Client: One target residue stands out to me: an arginine at the start of a helix, just after a small loop containing a cysteine, a serine and a glycine. It offers a positive charge beside a surface that is otherwise largely greasy or polar. The target is Rubredoxin, from Arcobacteraceae, possibly one domain of a longer protein.

Target sequence: MLDFILIDVREMMEYKMSHIVGTDAIVPTSNFYAEIEKFNDKKEEPIIVYCLSGSRSYQVQHAMKSLGFKQVGNLQYGTMSFSGKTEQG

The binder is a 64-residue minibinder whose two helices both face the target.

Starting binder sequence: NMTREERLQKALKELLIKAEPFYGSQFSELVKASEKDREEVNKKFAKGMEELEEQFEELYKLLQ

This is the structural model for those sequences.
Amino acid sequence: MLDFILIDVREMMEYKMSHIVGTDAIVPTSNFYAEIEKFNDKKEEPIIVYCLSGSRSYQVQHAMKSLGFKQVGNLQYGTMSFSGKTEQG
Amino acid sequence: NMTREERLQKALKELLIKAEPFYGSQFSELVKASEKDREEVNKKFAKGMEELEEQFEELYKLLQ
């Protein structure tokens, strides 16, 4: 499966400084429940979440599963160890 | 000697690393909260971020 939704769950400050090329959305943990409602029609879709170290996104992964999301992966080690392309802004 | 841009980038990185434990602990509280308490917990999370967000935006504008 190559088609998944990539979500940055860090704060906007972090996203602006650097984020993974191909990020489809930002869902900051500081406003998680309001922001995640935008994905209520995507609960069957494969989703990968990421943060700085993987710690926040691990918690998000579990919170999303509790909300009924069926396929939520977590980027192990977050952006700290990500070797692919990133962009600013 | 680091350039001005390098110093600004370093300052921004340090600010965000310093904030990491705060983000994690506050999200944990948000997830633990009952649905009725969620907005209050969220408001406290946002208020705790105010100074950090202000410092970040001031530095970030200098990189534009």

Consultant: That arginine is the target's R56, and in the starting model the binder's E20 forms a salt bridge with it. Around them, helix 1 of the binder runs past the target's M17, E14, L52 and T29 to Y33, while helix 2 covers M13, K16 and S30. Everything we discuss, structures and outcomes alike, is computed by a structure prediction model, and no experiment has confirmed any of it. Whether any version really binds is unknown.

Client: Start with trial 1, on helix 2. The binder's E53 lies against the target's M13, and the mutation is E53D. What does the shorter acid do?

Consultant: E53D is predicted to boost binding strongly, so it becomes the current lead. D53 still rests against the target's M13, as E53 does. Nearby, the binder's L16 gains contact with the target's L52, while Y23 lets go of M13 and N42 loses its hydrogen bond to the backbone of S30. My inference is that the same charge on a shorter side chain fits better beside M13, though the mixed changes in contacts don't prove it.

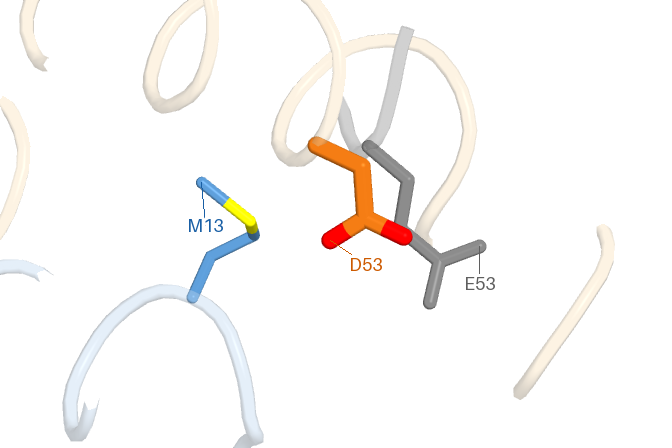
Close-up of E53D, with the old side chain in gray, the new one in orange and the target's M13 in blue. In every panel, a dashed line is a polar contact in that particular model; the text follows the consensus of the predictions, so the two can differ.

Client: Trial 2 stays at that position and swaps the small acid for a large aromatic: D53Y. Does M13 welcome the ring?

Consultant: No, D53Y is predicted to impair binding severely, and the current lead keeps D53. The tyrosine does touch the target's M13, just as the aspartate does. The costs appear on helix 1, where the binder's L16 and E20 both lose contact with the target's L52, and Y23 loses E14. New contacts, including one from F27 to A63 and a hydrogen bond from N42 to the backbone of S30, evidently don't compensate. The likely problem is size: the bulky ring may shift the binder away from its better fit.

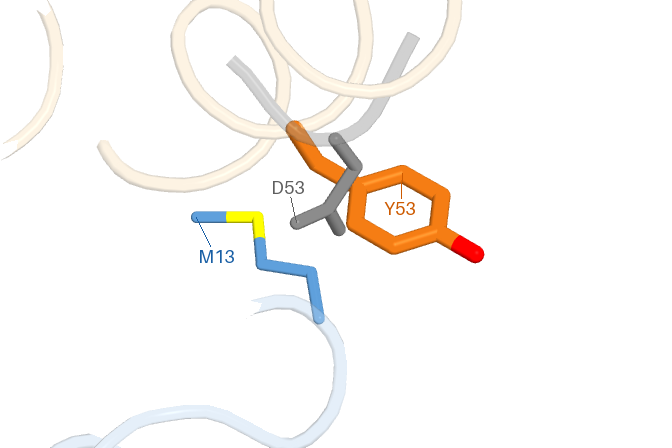
Close-up of D53Y beside the target's M13.

Client: Trial 3 moves to the other end of the interface, near the target's Y33. The binder's L30, on helix 1, and R38, on helix 2, both lie against that tyrosine. The mutations are L30W and R38Y together. How do they fare?

Consultant: The pair is predicted to diminish binding by a wide margin, so it is not carried forward. W30 spreads over the target's N31, F32 and Y33, more than L30 reaches, but Y38 has only a faint contact with Y33. The binder's N42 also loses its hydrogen bond to N31, and F45 comes away from T29 and S30. Perhaps two large aromatics are too bulky for this edge. The trial can't say which mutation does the harm.

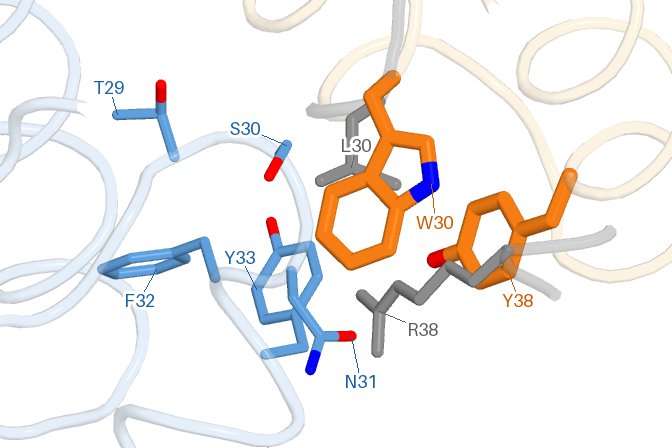
Close-up of L30W and R38Y with the target's T29, S30, N31, F32 and Y33.

Client: Trial 4 also touches position 30, this time with F27L and L30E. In the current lead, the binder's F27 sits among the target's T29, F32, Q59 and V60, and L30 lies on Y33. What does the model make of a smaller greasy residue and a new negative charge?

Consultant: Predicted binding is about the same, and the current lead stays as it is. L27 keeps T29 and Q59 and picks up R56, but gives up F32 and V60. E30 merely skims the stretch from T29 to Y33. F45 again loses T29 and S30, while M49 and Q26 gain S30. A plausible reading is that leucine, being greasy like phenylalanine, fills part of the same space. Still, the near tie belongs to the pair; either mutation could be hiding an effect of the other.

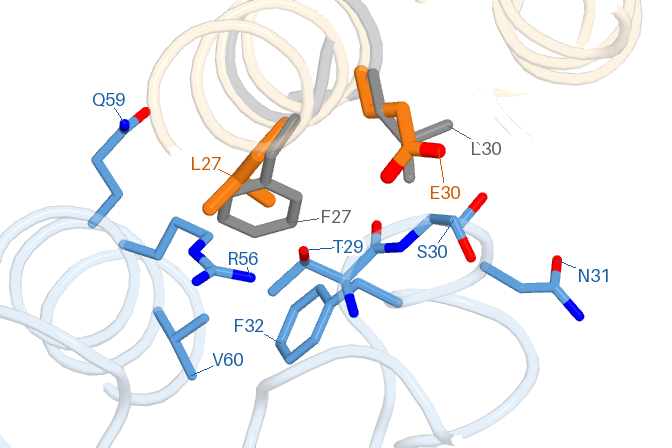
Close-up of F27L and L30E with the target's T29, S30, N31, F32, R56, Q59 and V60.

Client: In trial 5 the mutations are L30F, facing the target's Y33, and F45M, on helix 2 where F45 lies on T29 and S30. One position gains a ring and the other loses one. What is the result?

Consultant: Together they are predicted to impair binding severely, and the current lead is unchanged. The model doesn't place this variant reliably against the target, so there are no new contacts worth reading. What is at stake is clear from the old ones: L30 on Y33, and F45 on T29 and S30. Methionine lacks the flat aromatic face of phenylalanine, which may matter at 45, but the two effects can't be separated.

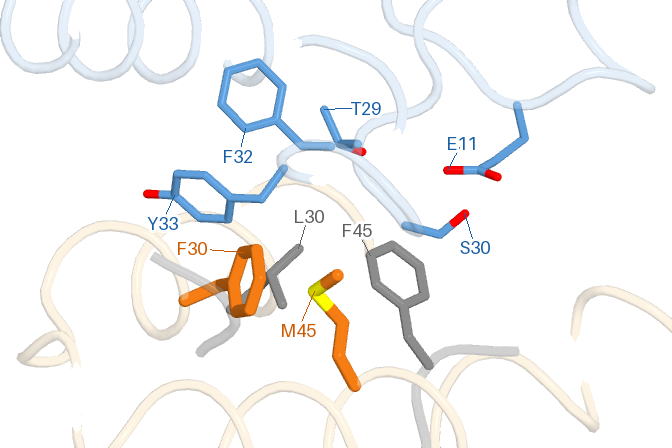
Close-up of L30F and F45M with the target's E11, T29, S30, F32 and Y33.

Client: Trial 6 is on helix 2 again: M49E and E54K. M49 touches the target's E11, while E54 has no lasting contact with the target. Does adding an acid at 49 and a base at 54 help or hurt?

Consultant: This pair is predicted to improve binding, a plain gain rather than a large one, and it becomes the current lead. E49 makes only a slight contact with the target's S30, and K54 still touches nothing consistently. Around S30 the binder rearranges: Q26 and L30 now rest on it, and N42 forms a hydrogen bond to its backbone. In exchange, L30 leaves Y33, N42 loses N31 and F45 loses T29. The direct contacts of the two new residues don't explain the gain, and the credit can't be divided.

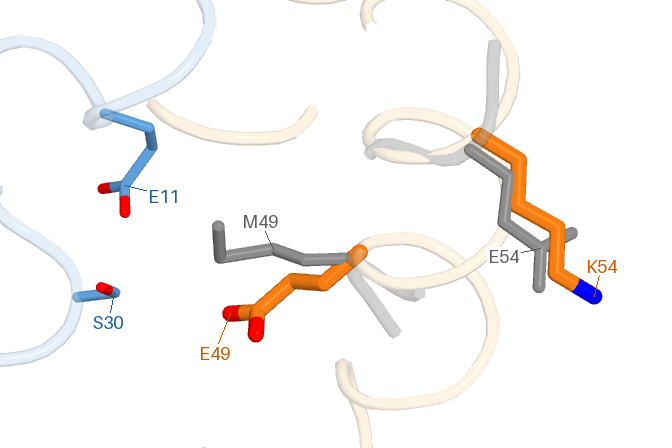
Close-up of M49E and E54K with the target's E11 and S30.

Client: Trial 7 is a single mutation near the start of helix 1, L12K. The binder's L12 lies on the target's M17. How does a lysine do there?

Consultant: L12K is predicted to diminish binding drastically, so L12 stays. The model no longer finds a dependable position for the variant on the target. Since this mutation stands alone, the loss can be assigned to it. The likely reason is polarity: leucine suits the greasy side chain of M17, whereas lysine brings a charge that gains little from it.

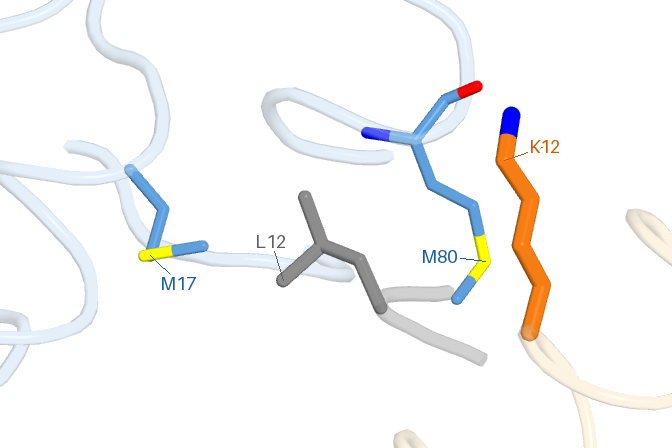
Close-up of L12K, laid onto the earlier design's pose, with the target's M17 and M80.

Client: Trial 8 returns to that arginine. The mutations are E20I and E49P. In the current lead, the binder's E20 has its salt bridge to the target's R56, a hydrogen bond to S53 and contact with L52, though it also sits near the negative E14. What happens when both acids go?

Consultant: The double mutation is predicted to impair binding severely, and the current lead holds. I20 lies against the target's E14 and has neither the salt bridge nor the hydrogen bond. P49 has no lasting contact. The binder's L16 trades L52 for M13 and M17, and I17 loses M80. Lost charge pairing at 20 is a reasonable suspect, but proline also fits poorly within a helix, so this trial alone can't settle the blame.

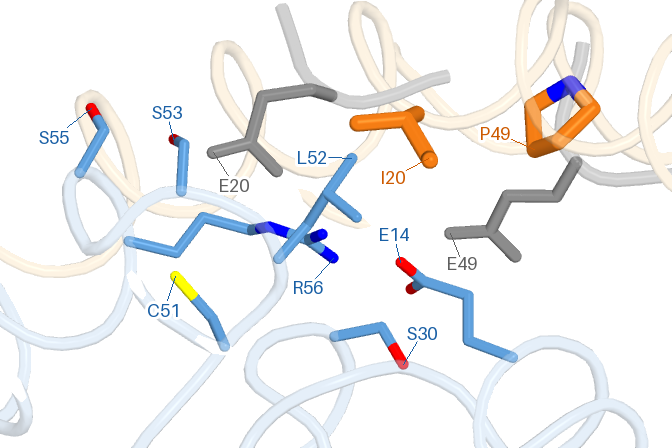
Close-up of E20I and E49P with the target's E14, S30, C51, L52, S53, S55 and R56.

Client: Trial 9 makes a small trim and adds a charge, both on helix 1: L16V and S28E. The binder's L16 touches the target's E14 and L52, and S28 just grazes Q59. What does the model say?

Consultant: Binding is predicted to suffer badly, and neither mutation is kept. Yet V16 holds on to E14 and L52 and even adds M17, while E28 grazes Q59 much as S28 does. The visible losses are elsewhere, with I17 leaving M80 and F56 leaving E14. Those contacts don't account for so large a drop, and the trial doesn't reveal which mutation matters more.

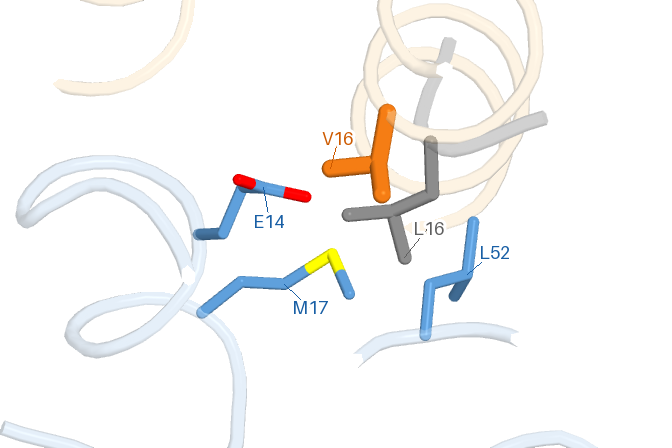
Close-up of L16V with the target's E14, M17 and L52.

Client: Trial 10 shortens another acid on helix 2, E57D. The binder's E57 lies against the target's M13. Does the shorter version change anything?

Consultant: Hardly: E57D leaves predicted binding about level, so the current lead keeps E57. D57 has a much fainter contact with M13, as expected of a shorter side chain with the same charge. Elsewhere, E20 gains a hydrogen bond to the backbone of the target's S53 and F27 reaches A63, while Y23 loses E14. Those shifts may offset one another.

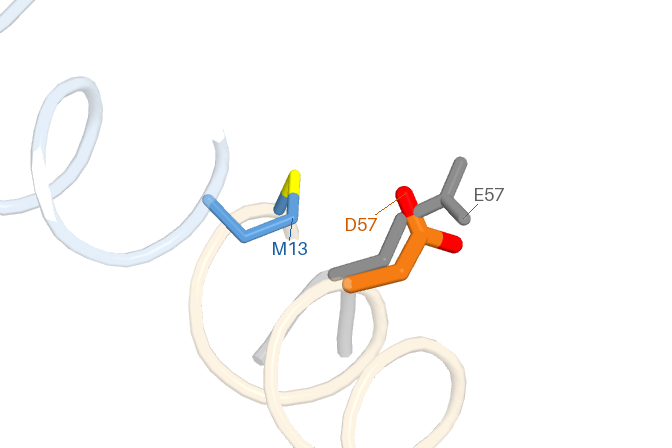
Close-up of E57D with the target's M13.

Client: Trial 11 replaces two aromatics, with Y23I on helix 1 and F56R on helix 2. The binder's Y23 spans the target's E11, E14 and R56, and F56 covers M13 and E14. How does the pair do?

Consultant: It is predicted to diminish binding greatly, and both aromatics remain in the current lead. The model gives no trustworthy placement for the variant, so its contacts can't be interpreted. Arginine might have been expected to pair with the negative E14, but it also puts a charge beside the greasy M13. That is one possible reason for the loss; the removal of Y23 may be another.

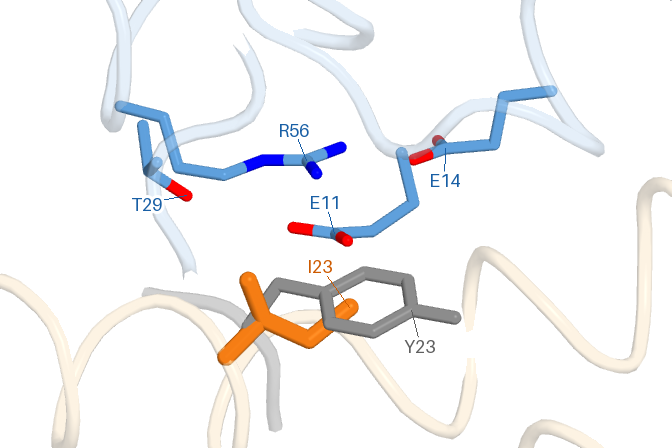
Close-up of Y23I with the target's E11, E14, T29 and R56.

Client: Trial 12 takes E20I by itself, with E49 left in place. What does the arginine's partner contribute on its own?

Consultant: A great deal, by this prediction: E20I alone is expected to impair binding severely, and E20 stays. I20 keeps contact with the target's L52 but loses the salt bridge to R56 and the hydrogen bond to S53. The simplest inference is that a greasy side chain can't replace a negative one beside an arginine. It also shows that E20I is damaging without any help from E49P.

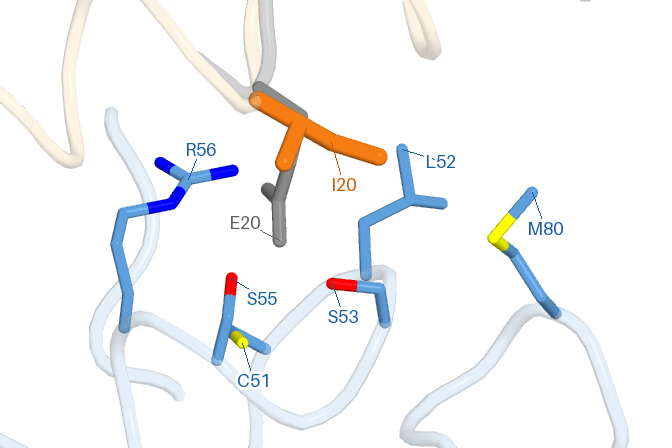
Close-up of E20I with the target's C51, L52, S53, S55, R56 and M80.

Client: Trial 13 pairs V31Y with F56H. The binder's V31 only brushes the target's Y33, while F56 lies on M13 and E14. Can histidine stand in for phenylalanine there?

Consultant: Not in this combination, which is predicted to diminish binding severely; the current lead is unchanged. Again the model fails to settle the variant on the target with any certainty. Histidine keeps a ring but is more polar, which may suit M13 less well. V31Y could equally be contributing, so the result doesn't isolate F56H.

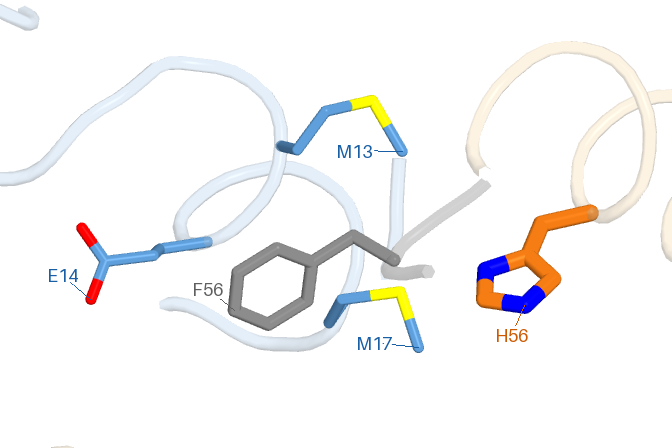
Close-up of F56H, laid onto the earlier design's pose, with the target's M13, E14 and M17.

Client: Trial 14 reverses two charges on helix 2, E39K and E58K. Neither binder residue has a lasting contact with the target. Do the new lysines matter?

Consultant: Predicted binding barely moves, and the current lead keeps both glutamates. K39 and K58 make no steady contact either. The natural inference is that charge here is too far from the target to count for much, though two small opposing effects could also cancel.

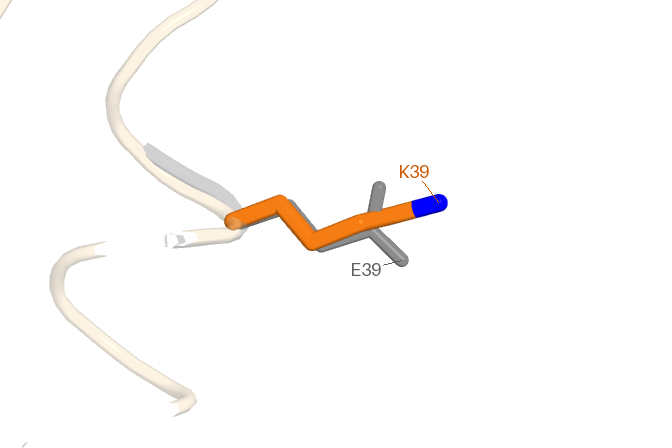
Close-up of E39K, with no target residue near enough to be drawn.

Client: Trial 15 combines L16N with R38Y. The binder's L16 rests on the target's E14 and L52, and R38 on Y33. What does this polar swap on helix 1 do alongside the tyrosine on helix 2?

Consultant: The two together are predicted to impair binding severely, and neither is carried forward. No reliable placement emerges, so only the old contacts can guide us. Asparagine is smaller and more polar than leucine, a likely disadvantage against the target's L52. R38Y may share the blame, since it has not been tried alone.

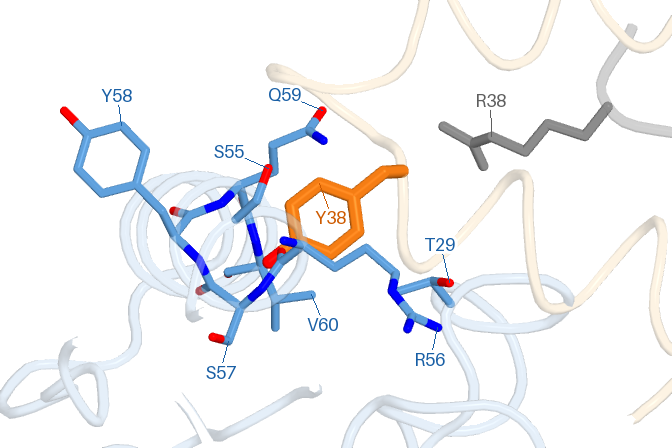
Close-up of R38Y, laid onto the earlier design's pose, with the target's T29, S55, R56, S57, Y58, Q59 and V60.

Client: Trial 16 puts a lysine at that helix 1 position and a flexible greasy residue on helix 2: L16K with F56M. What is the outcome?

Consultant: This pair, too, is predicted to diminish binding by a large amount, so L16 and F56 remain. K16 still touches the target's L52 but no longer E14. M56 keeps M13 and E14 and adds M17. The binder's Y23 loses E14, and its E49 now sits close to the target's E11, where two negative charges repel. A charged lysine against greasy L52 is a plausible weakness, but F56M isn't cleared.

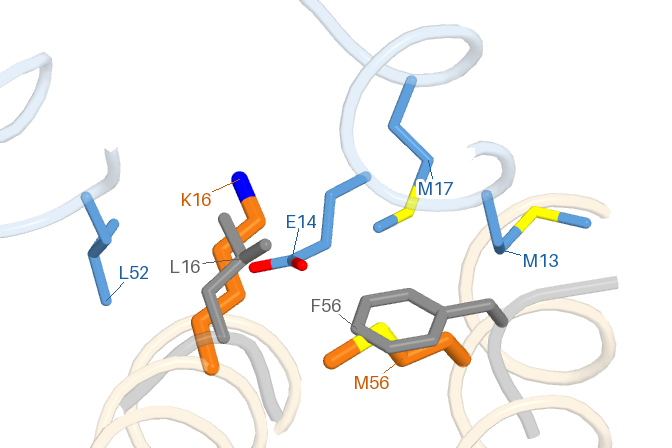
Close-up of L16K and F56M with the target's M13, E14, M17 and L52.

Client: Trial 17 works along helix 1 with P21I and Q26E. The binder's P21 has no lasting contact with the target, and Q26 rests on S30. How do these two fare?

Consultant: They are predicted to improve binding, again plainly rather than hugely, and the pair enters the current lead. E26 stays on the target's S30 and I21 still touches nothing steadily. Nearby, E20 adds a hydrogen bond to the backbone of S53 and is no longer so close to E14. A19 gains E14, and Y23 exchanges E14 for S30. Replacing a proline, which fits poorly within a helix, may help helix 1 hold its shape, but Q26E could be responsible instead.

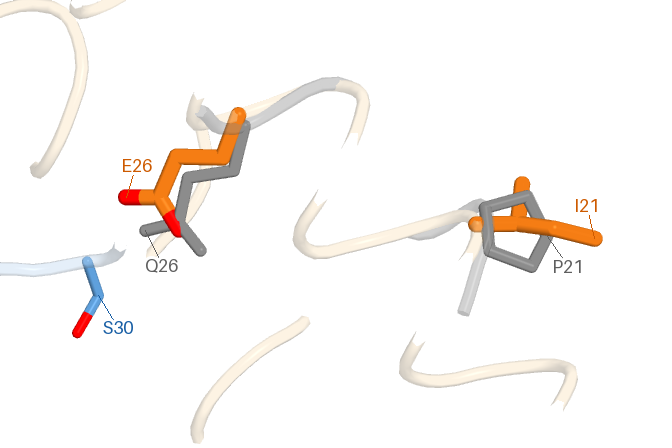
Close-up of P21I and Q26E with the target's S30.

Client: Trial 18 takes F56M and Y60I together on helix 2. In the current lead, the binder's F56 covers the target's M13, E14 and M17, and Y60 covers K16 and M17. Can two non-aromatic greasy residues do the same job?

Consultant: The prediction says no: binding is impaired severely, and both aromatics stay. M56 retains all three of its contacts, while I60 keeps M17 but loses K16. The binder's A19 also comes away from E14. The smaller reach of isoleucine may play a part, but the contacts alone don't explain a drop this large, and the pair can't be split.

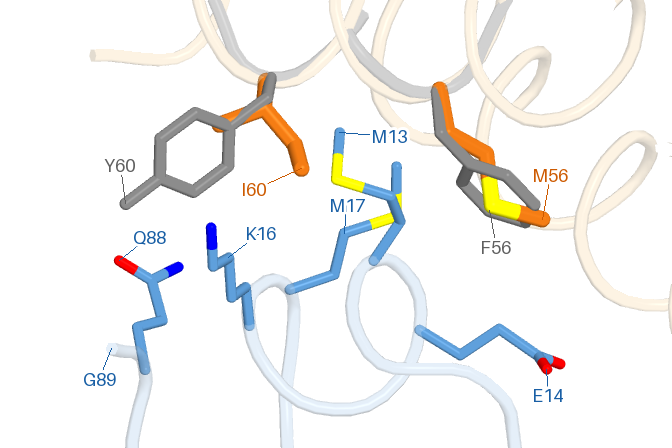
Close-up of F56M and Y60I with the target's M13, E14, K16, M17, Q88 and G89.

Client: Which design comes out best overall, then?

Consultant: It is the current lead as trial 17 left it, carrying E53D, M49E, E54K, P21I and Q26E. Its binding is predicted to be far better than that of the starting design.

Final binder sequence: NMTREERLQKALKELLIKAEIFYGSEFSELVKASEKDREEVNKKFAKGEEELDKQFEELYKLLQ

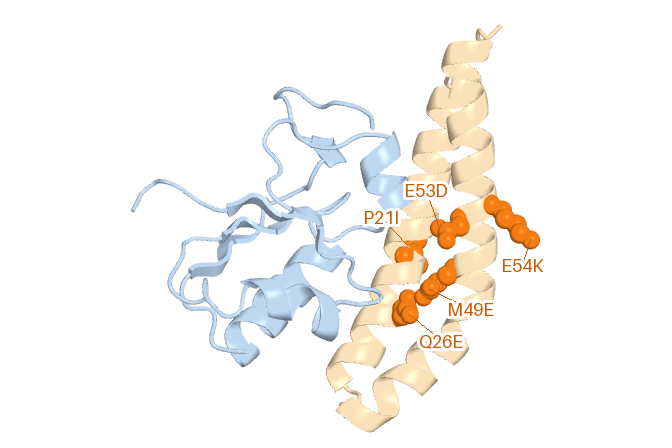
The whole final complex, with the target in pale blue, the binder in pale orange and the side chains that differ from the start as orange spheres.

Client: What does this target want from a binder?

Consultant: The predictions favor a negative side chain facing the target's R56 and S53. E20 fills that role, and its replacement by isoleucine is costly even alone. They also favor a greasy residue on M17: L12 does this, and lysine there is damaging by itself. Beside M13, position 53 does best with a short acid; glutamate ranks lower, and tyrosine is a poor choice despite touching the same methionine.

Other lessons carry more doubt, because the mutations came in pairs. Leucine at 16, against E14 and L52, looks worth keeping, since every trial replacing it with valine, asparagine or lysine loses heavily. The same goes for F56 over M13, E14 and M17, where arginine, histidine and methionine all appear in losing pairs. Y23 and Y60 are also safer left aromatic. Near Y33, tryptophan or phenylalanine at 30 and tyrosine at 38 occur only in losing pairs, so adding bulk there is a risk. F27 sits in a greasy pocket, yet leucine there, paired with L30E, costs little.

Away from the main contacts there is more freedom. Changing charge at 39 and 58 hardly matters, and E57 tolerates a shorter acid. The gains from M49E with E54K and from P21I with Q26E are worth keeping as pairs until each mutation is tested alone. Above all, the predictions advise against judging a mutation by its own contacts: several losing variants still touch the expected target residues.